Interviewer: A glutamate on this NusB/RsmB/TIM44 domain-containing protein draws hydrogen bonds from a whole stretch of the nanobody's CDR2 loop.

The target is: MLNLNRNTRLFFFQYIFQREYSTDFELDEFIAKNIKKRPFNKRKLKSLYDSFEINNQMIKNLLSPDVLKKTNKISIFLIYAFFSEFLLDKEKKNILMGEYIKLSKDFLTNDEVKYFNFLLDDIAQKAP

The starting nanobody is: QVQLVESGGGVVQPGRSLRLSCAASGFDVSYSGMGWYRQAPGKQRELVARIGNIIDSTNYADSVKGRFTISRDNSKNTMYLQMNSLKPEDTAVYYCAARVLISRSKIKTYWGQGTQVTVSS

Predicted complex (target, then binder):
Amino acid sequence: MLNLNRNTRLFFFQYIFQREYSTDFELDEFIAKNIKKRPFNKRKLKSLYDSFEINNQMIKNLLSPDVLKKTNKISIFLIYAFFSEFLLDKEKKNILMGEYIKLSKDFLTNDEVKYFNFLLDDIAQKAP
Amino acid sequence: QVQLVESGGGVVQPGRSLRLSCAASGFDVSYSGMGWYRQAPGKQRELVARIGNIIDSTNYADSVKGRFTISRDNSKNTMYLQMNSLKPEDTAVYYCAARVLISRSKIKTYWGQGTQVTVSS
Repeated sequence: MLNLNRNTRLFFFQYIFQREYSTDFELDEFIAKNIKKRPFNKRKLKSLYDSFEINNQMIKNLLSPDVLKKTNKISIFLIYAFFSEFLLDKEKKNILMGEYIKLSKDFLTNDEVKYFNFLLDDIAQKAP
Repeated sequence: QVQLVESGGGVVQPGRSLRLSCAASGFDVSYSGMGWYRQAPGKQRELVARIGNIIDSTNYADSVKGRFTISRDNSKNTMYLQMNSLKPEDTAVYYCAARVLISRSKIKTYWGQGTQVTVSS
């Protein structure tokens, strides 16, 4: 219960990262490698994964080529994670922005967090 | 109707270069993770190079690092493998592969037919 959603979001972010840099992990293989590291909500992780796979093309289009080139790569993966969850429940936009900003502080400098926050807000306004 | 078609293989002397092409149809290469694999006679198919679809990250087999370069031209819907400083041990059939979203939350790996690369003195 405590930190369950944060751990699930962290694992989801790590899955997106590993997908980009490795040959192909199925989600079930990722879960098997990580199931004993921290408690997480497996059902939520699978829902986030499904959203990511359905929506990644739209998310990439919202980011534009210039943003993809110029933005810190960790921020890009966090944006994908945020939008995958946001698209499951658009009414929770502000809550989810807060949660992903908190998560980003484990990985980003203060200036990078400020820019990440700007990108989340800008892109969320453009999302259908 | 997803299709991958390799070209650019051939017979070359050691130290020479080849550029392989993988023309894709039925999906947009900019949204799929893709890679090059090779299989020498009597050996298992092995990953040579891959390119991601979020930030175009690349990863190479240790045996080809510094010699081979994977790239993607989204305007031509084509992936490439530039192979420099070819060695006899690079001799293999080279295959391109792509992970393509085919239905809600279902991804399938598609393979090309392969193109032969032979490096001999």

Designer: That is target Glu20, numbering each chain sequentially. Every structure and effect on binding here is computed, not measured. Each design mutates the incumbent, the best so far.

Interviewer: Does binder Ile54 to Arg make the nanobody stickier?

Designer: No, it is predicted to be far less sticky. This CDR2 isoleucine rests against target Phe52, Phe77 and Tyr80. Arginine yields no reliable pose, probably because that aromatic pocket poorly accommodates a charge.

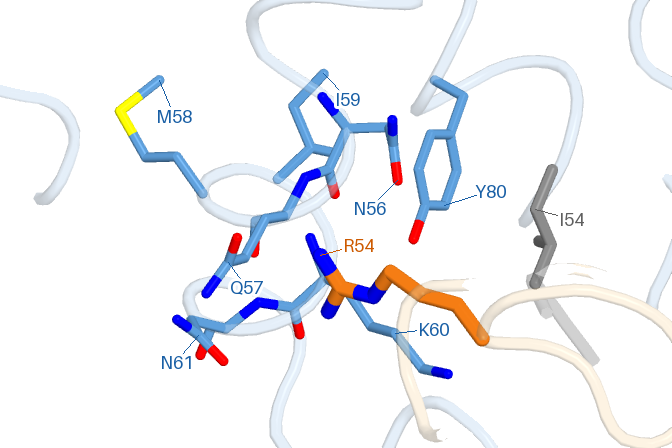
Ile54 to Arg, overlaid on the earlier pose near target Asn56, Lys60 and Tyr80, with the old side chain gray, the new orange and target residues blue. These views use one predicted model apiece and draw its polar contacts as dashes; the text follows the consensus of the predictions, so the two can differ.

Interviewer: Should I prioritize binder Gly52 to His?

Designer: No, predicted binding falls sharply. This CDR2 glycine only grazes target Glu20, yet histidine leaves the docking uncertain. The loop may lack room, or need glycine's backbone freedom.

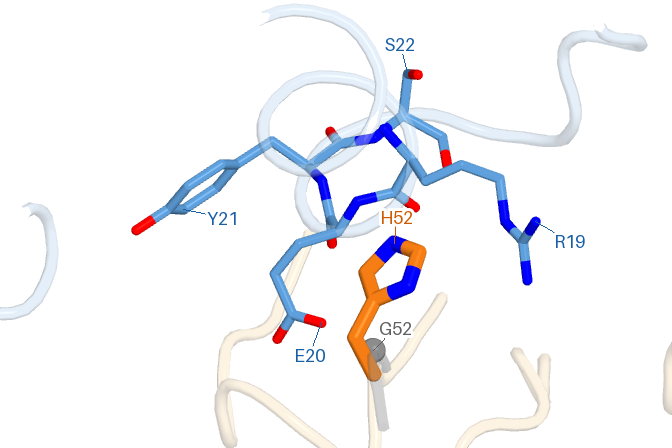
Gly52 to His, overlaid on the earlier pose near target Arg19, Glu20 and Tyr21.

Interviewer: Does binder Ser57 to Lys help or hurt?

Designer: Neither, by prediction, so serine stays. Lysine keeps this CDR2 position's backbone hydrogen bond to target Glu20 and its packing against Glu20 and Tyr21. Serine's side-chain bonds to Glu20 disappear, so they seem dispensable.

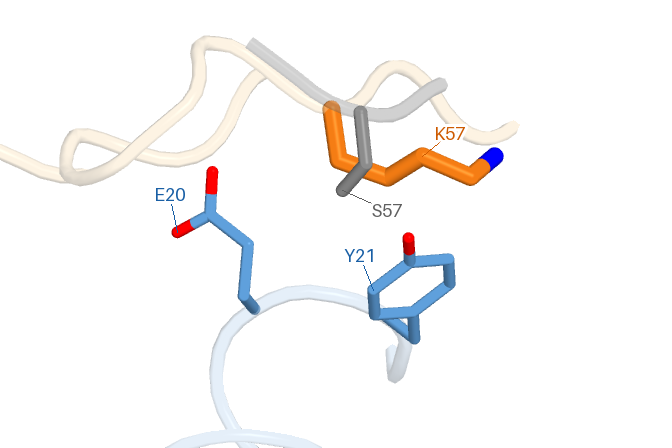
Ser57 to Lys, with target Glu20 and Tyr21.

Interviewer: True or false: binder Ile55 to Arg would boost affinity.

Designer: False; computed affinity drops steeply. This CDR2 isoleucine lies against target Glu20, Lys73, Ile76 and Phe77. Arginine gives no dependable pose, plausibly because it brings positive charge onto a greasy patch beside a lysine.

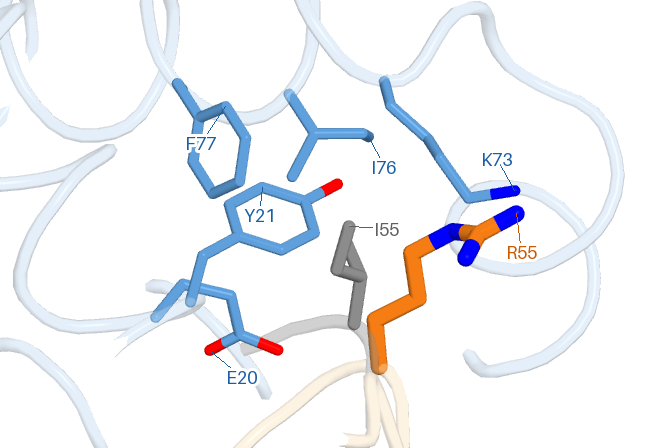
Ile55 to Arg, overlaid on the earlier pose near target Lys73, Ile76 and Phe77.

Interviewer: Relative to the incumbent, is binder Ile54 to Leu tighter or looser?

Designer: Tighter, as modelled, and it becomes the incumbent. Leucine keeps the aromatic contacts, adds packing against target Glu20 and Asn56, and gains a backbone hydrogen bond to Tyr80. Its different branching may fit the pocket better. In the framework, binder Tyr37 replaces Leu47 as a partner for target Thr23.

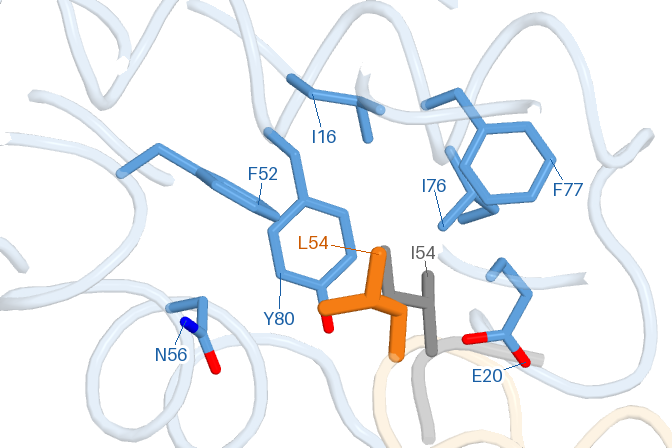
Ile54 to Leu, with target Phe52, Asn56, Phe77 and Tyr80.

Interviewer: Does binder Arg104 to Phe impair binding?

Designer: No, predicted binding is about level, and arginine stays. Both side chains reach from CDR3 to the target's own Ile54. Phenylalanine also touches target Asp50, without evident benefit.

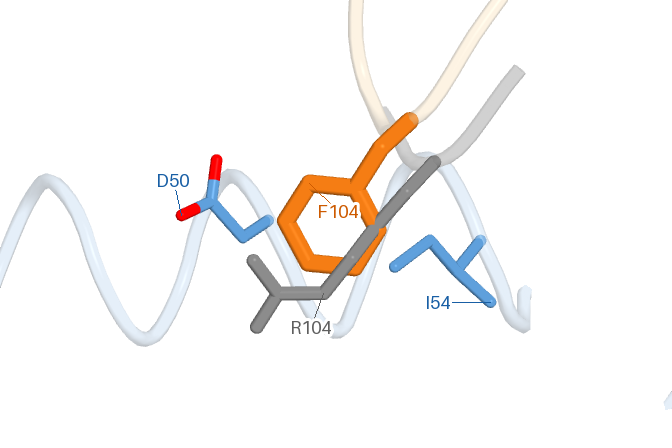
Arg104 to Phe, with target Asp50 and Ile54.

Interviewer: Does binder Arg50 to Asp make it stickier?

Designer: No, less sticky, by prediction. This CDR2 arginine hydrogen-bonds to the backbone of target Glu20 and leans on Tyr21 and Thr23. Aspartate keeps only the Thr23 contact, probably being too short and unable to donate that bond.

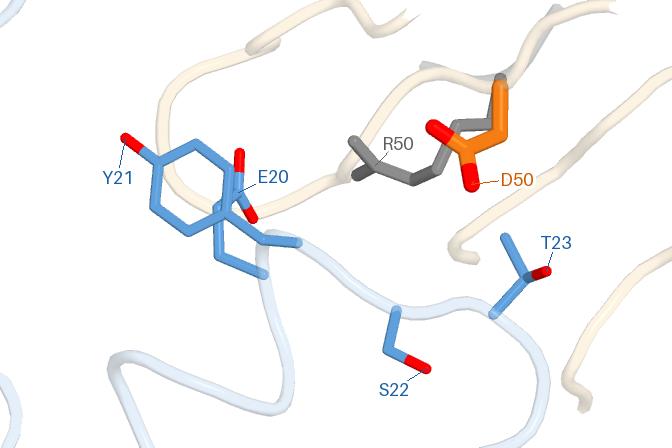
Arg50 to Asp, with target Glu20, Tyr21 and Thr23.

Interviewer: Should I prioritize binder Leu54 to Tyr?

Designer: No, expected binding falls a long way. Leucine's seat among the target's aromatic rings gives way to an uncertain pose. Tyrosine may be too bulky, or its hydroxyl hard to bury.

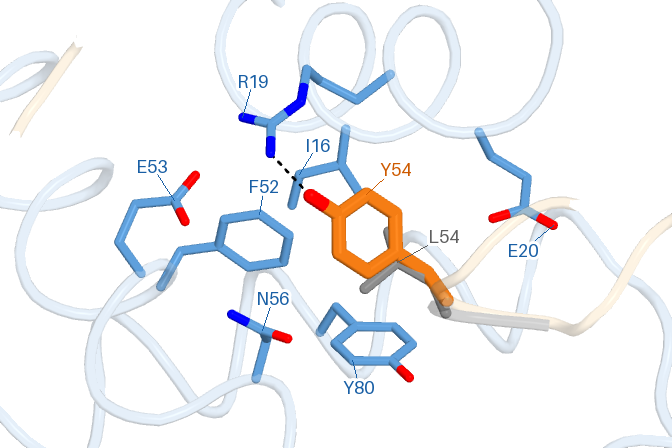
Leu54 to Tyr, with target Glu20, Phe52, Asn56 and Tyr80.

Interviewer: Does binder Asp56 to Ser help or hurt?

Designer: It hurts predicted binding badly. In the incumbent, this CDR2 aspartate forms a salt bridge with target Lys60 while its backbone bonds to Glu20. Serine gives no convincing pose, suggesting the charge pair helps hold the loop in place.

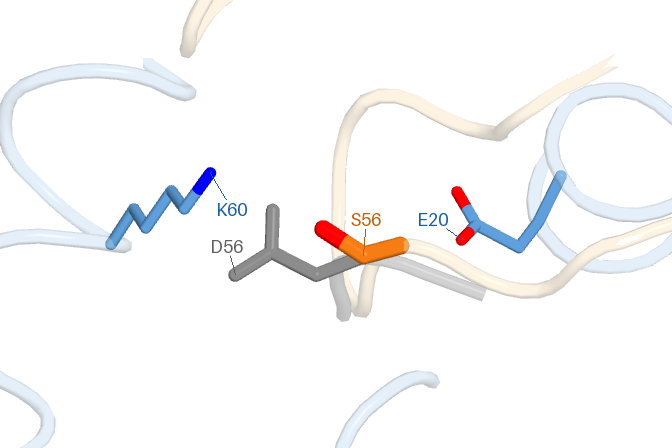
Asp56 to Ser, with target Glu20 and Lys60.

Interviewer: True or false: binder Tyr31 to Ser would boost affinity.

Designer: True, computed affinity rises, and serine carries forward. The CDR1 tyrosine lies against target Gln57, Lys60 and Asn61, hydrogen-bonding to the last. Serine merely brushes Gln57, and some CDR3 packing goes too, so the contacts don't explain the gain.

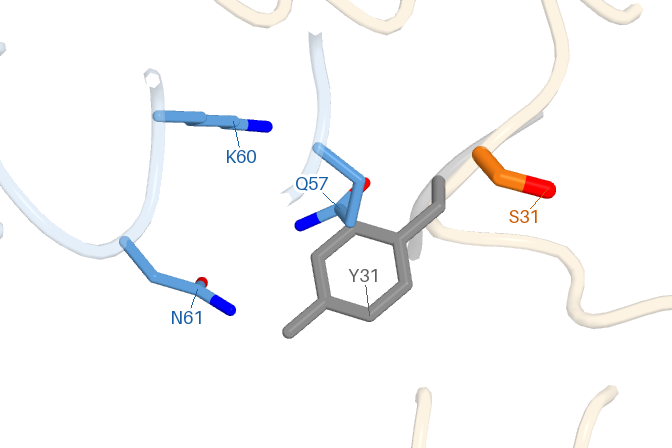
Tyr31 to Ser, with target Gln57, Lys60 and Asn61.

Interviewer: Is binder Ser30 to His tighter or looser than the incumbent?

Designer: Neither; modelled affinity roughly matches, so serine stays. This CDR1 position skims target Gln57 either way, and histidine adds only a glancing touch on Lys60.

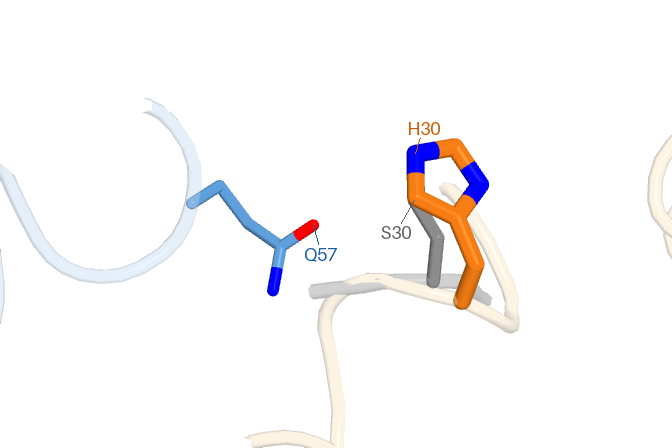
Ser30 to His, with target Gln57.

Interviewer: Does binder Leu54 to Arg impair binding?

Designer: Yes, severely, in the prediction. Where leucine nestles against target Phe52, Phe77 and Tyr80, arginine again leaves no trustworthy pose. The pocket seems to want a medium-sized aliphatic side chain.

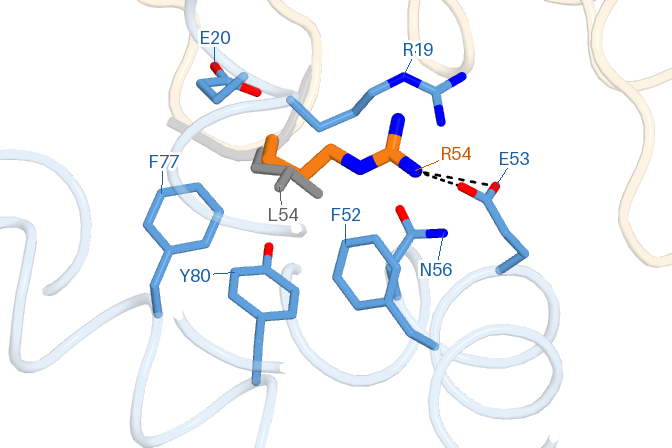
Leu54 to Arg, with target Phe52, Phe77 and Tyr80.

Interviewer: Does binder Ile107 to Ser make it stickier?

Designer: Yes, it is predicted to be stickier and becomes the incumbent. Both CDR3 residues make only faint contact, isoleucine with target Tyr49 and Glu53, serine with Glu26 and Tyr49. The benefit may be indirect: binder Leu101 now meets target Tyr49, while binder Ser31 and Ser105 gain backbone hydrogen bonds to target Arg19 and Asp50, respectively.

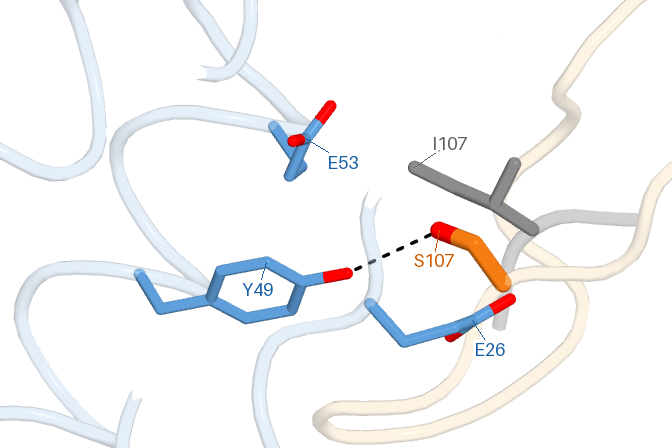
Ile107 to Ser, with target Glu26, Tyr49 and Glu53.

Interviewer: Should I prioritize binder Ser105 to Lys?

Designer: No, expected binding falls. This CDR3 serine touches target Tyr49 and hydrogen-bonds to Asp50 through both backbone and side chain. Lysine, despite its complementary charge, only rests against Asp50. Other contacts go too, including binder Leu101's with target Tyr49.

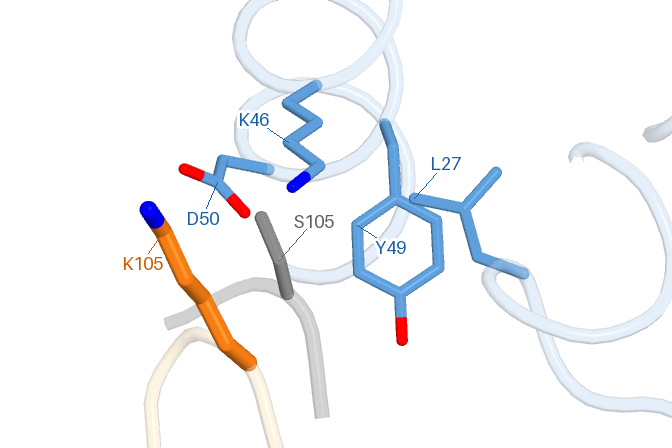
Ser105 to Lys, with target Lys46, Tyr49 and Asp50.

Interviewer: Does binder Leu101 to Tyr help or hurt?

Designer: It helps predicted binding, and tyrosine carries forward. This CDR3 position keeps target Tyr49 and Glu53, extends to Asp50 and Ile54, and hydrogen-bonds to Asp50. Broader coverage of the helix apparently outweighs losing binder Arg104's salt bridge to that aspartate.

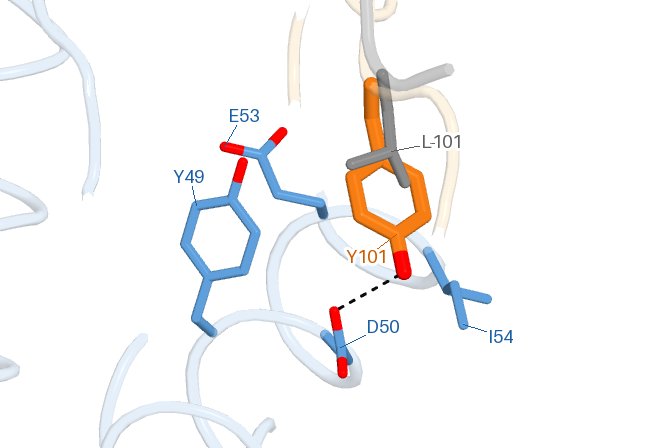
Leu101 to Tyr, with target Tyr49, Asp50, Glu53 and Ile54.

Interviewer: True or false: binder Ser105 to Arg would boost affinity.

Designer: False; computed affinity goes down. Arginine keeps the backbone bond to target Asp50 and gains a salt bridge there, but loses serine's side-chain hydrogen bond and the contact with target Tyr49. Together with lysine's result, this suggests compact fit matters more here than charge.

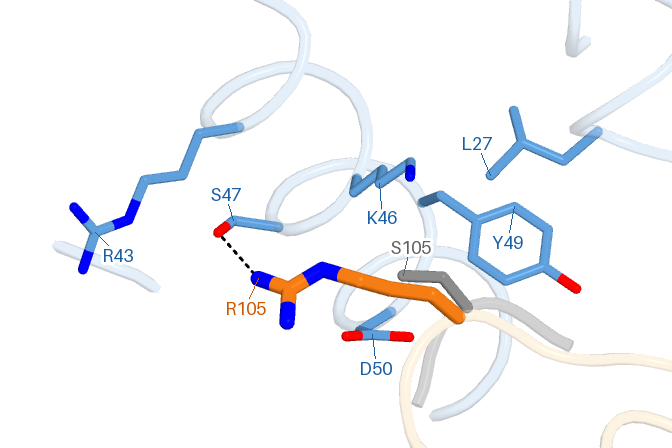
Ser105 to Arg, with target Lys46, Tyr49 and Asp50.

Interviewer: Which design is best overall?

Designer: The one combining binder Tyr31 to Ser, Ile54 to Leu, Leu101 to Tyr and Ile107 to Ser, predicted to bind far better than the start.

Its sequence is: QVQLVESGGGVVQPGRSLRLSCAASGFDVSSSGMGWYRQAPGKQRELVARIGNLIDSTNYADSVKGRFTISRDNSKNTMYLQMNSLKPEDTAVYYCAARVYISRSKSKTYWGQGTQVTVSS

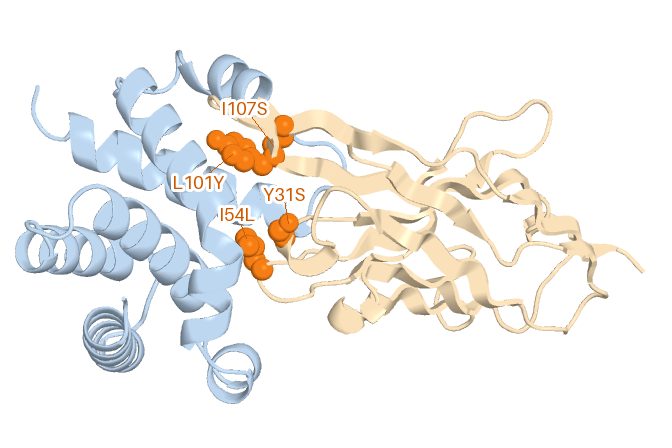
The final complex, with the target pale blue, the binder pale orange and mutated side chains as orange spheres.

Interviewer: What does this target want from a binder?

Designer: The predictions favor a CDR2 whose backbone grips target Glu20. Within it, they favor binder Leu54 in the aromatic pocket, hydrophobic Ile55 alongside, tiny Gly52, Arg50 reaching the target's backbone, and acidic Asp56 facing target Lys60. In CDR3, they favor Tyr101 and compact Ser105, both hydrogen-bonded to target Asp50. Serine is also preferred at binder positions 31 and 107, for less clear reasons, while 30, 57 and 104 tolerate the mutations tried.

On the binder, they argue against aspartate at 50 and long, positive side chains at 105, and most strongly against histidine at 52, arginine or tyrosine at 54, arginine at 55 and serine at 56.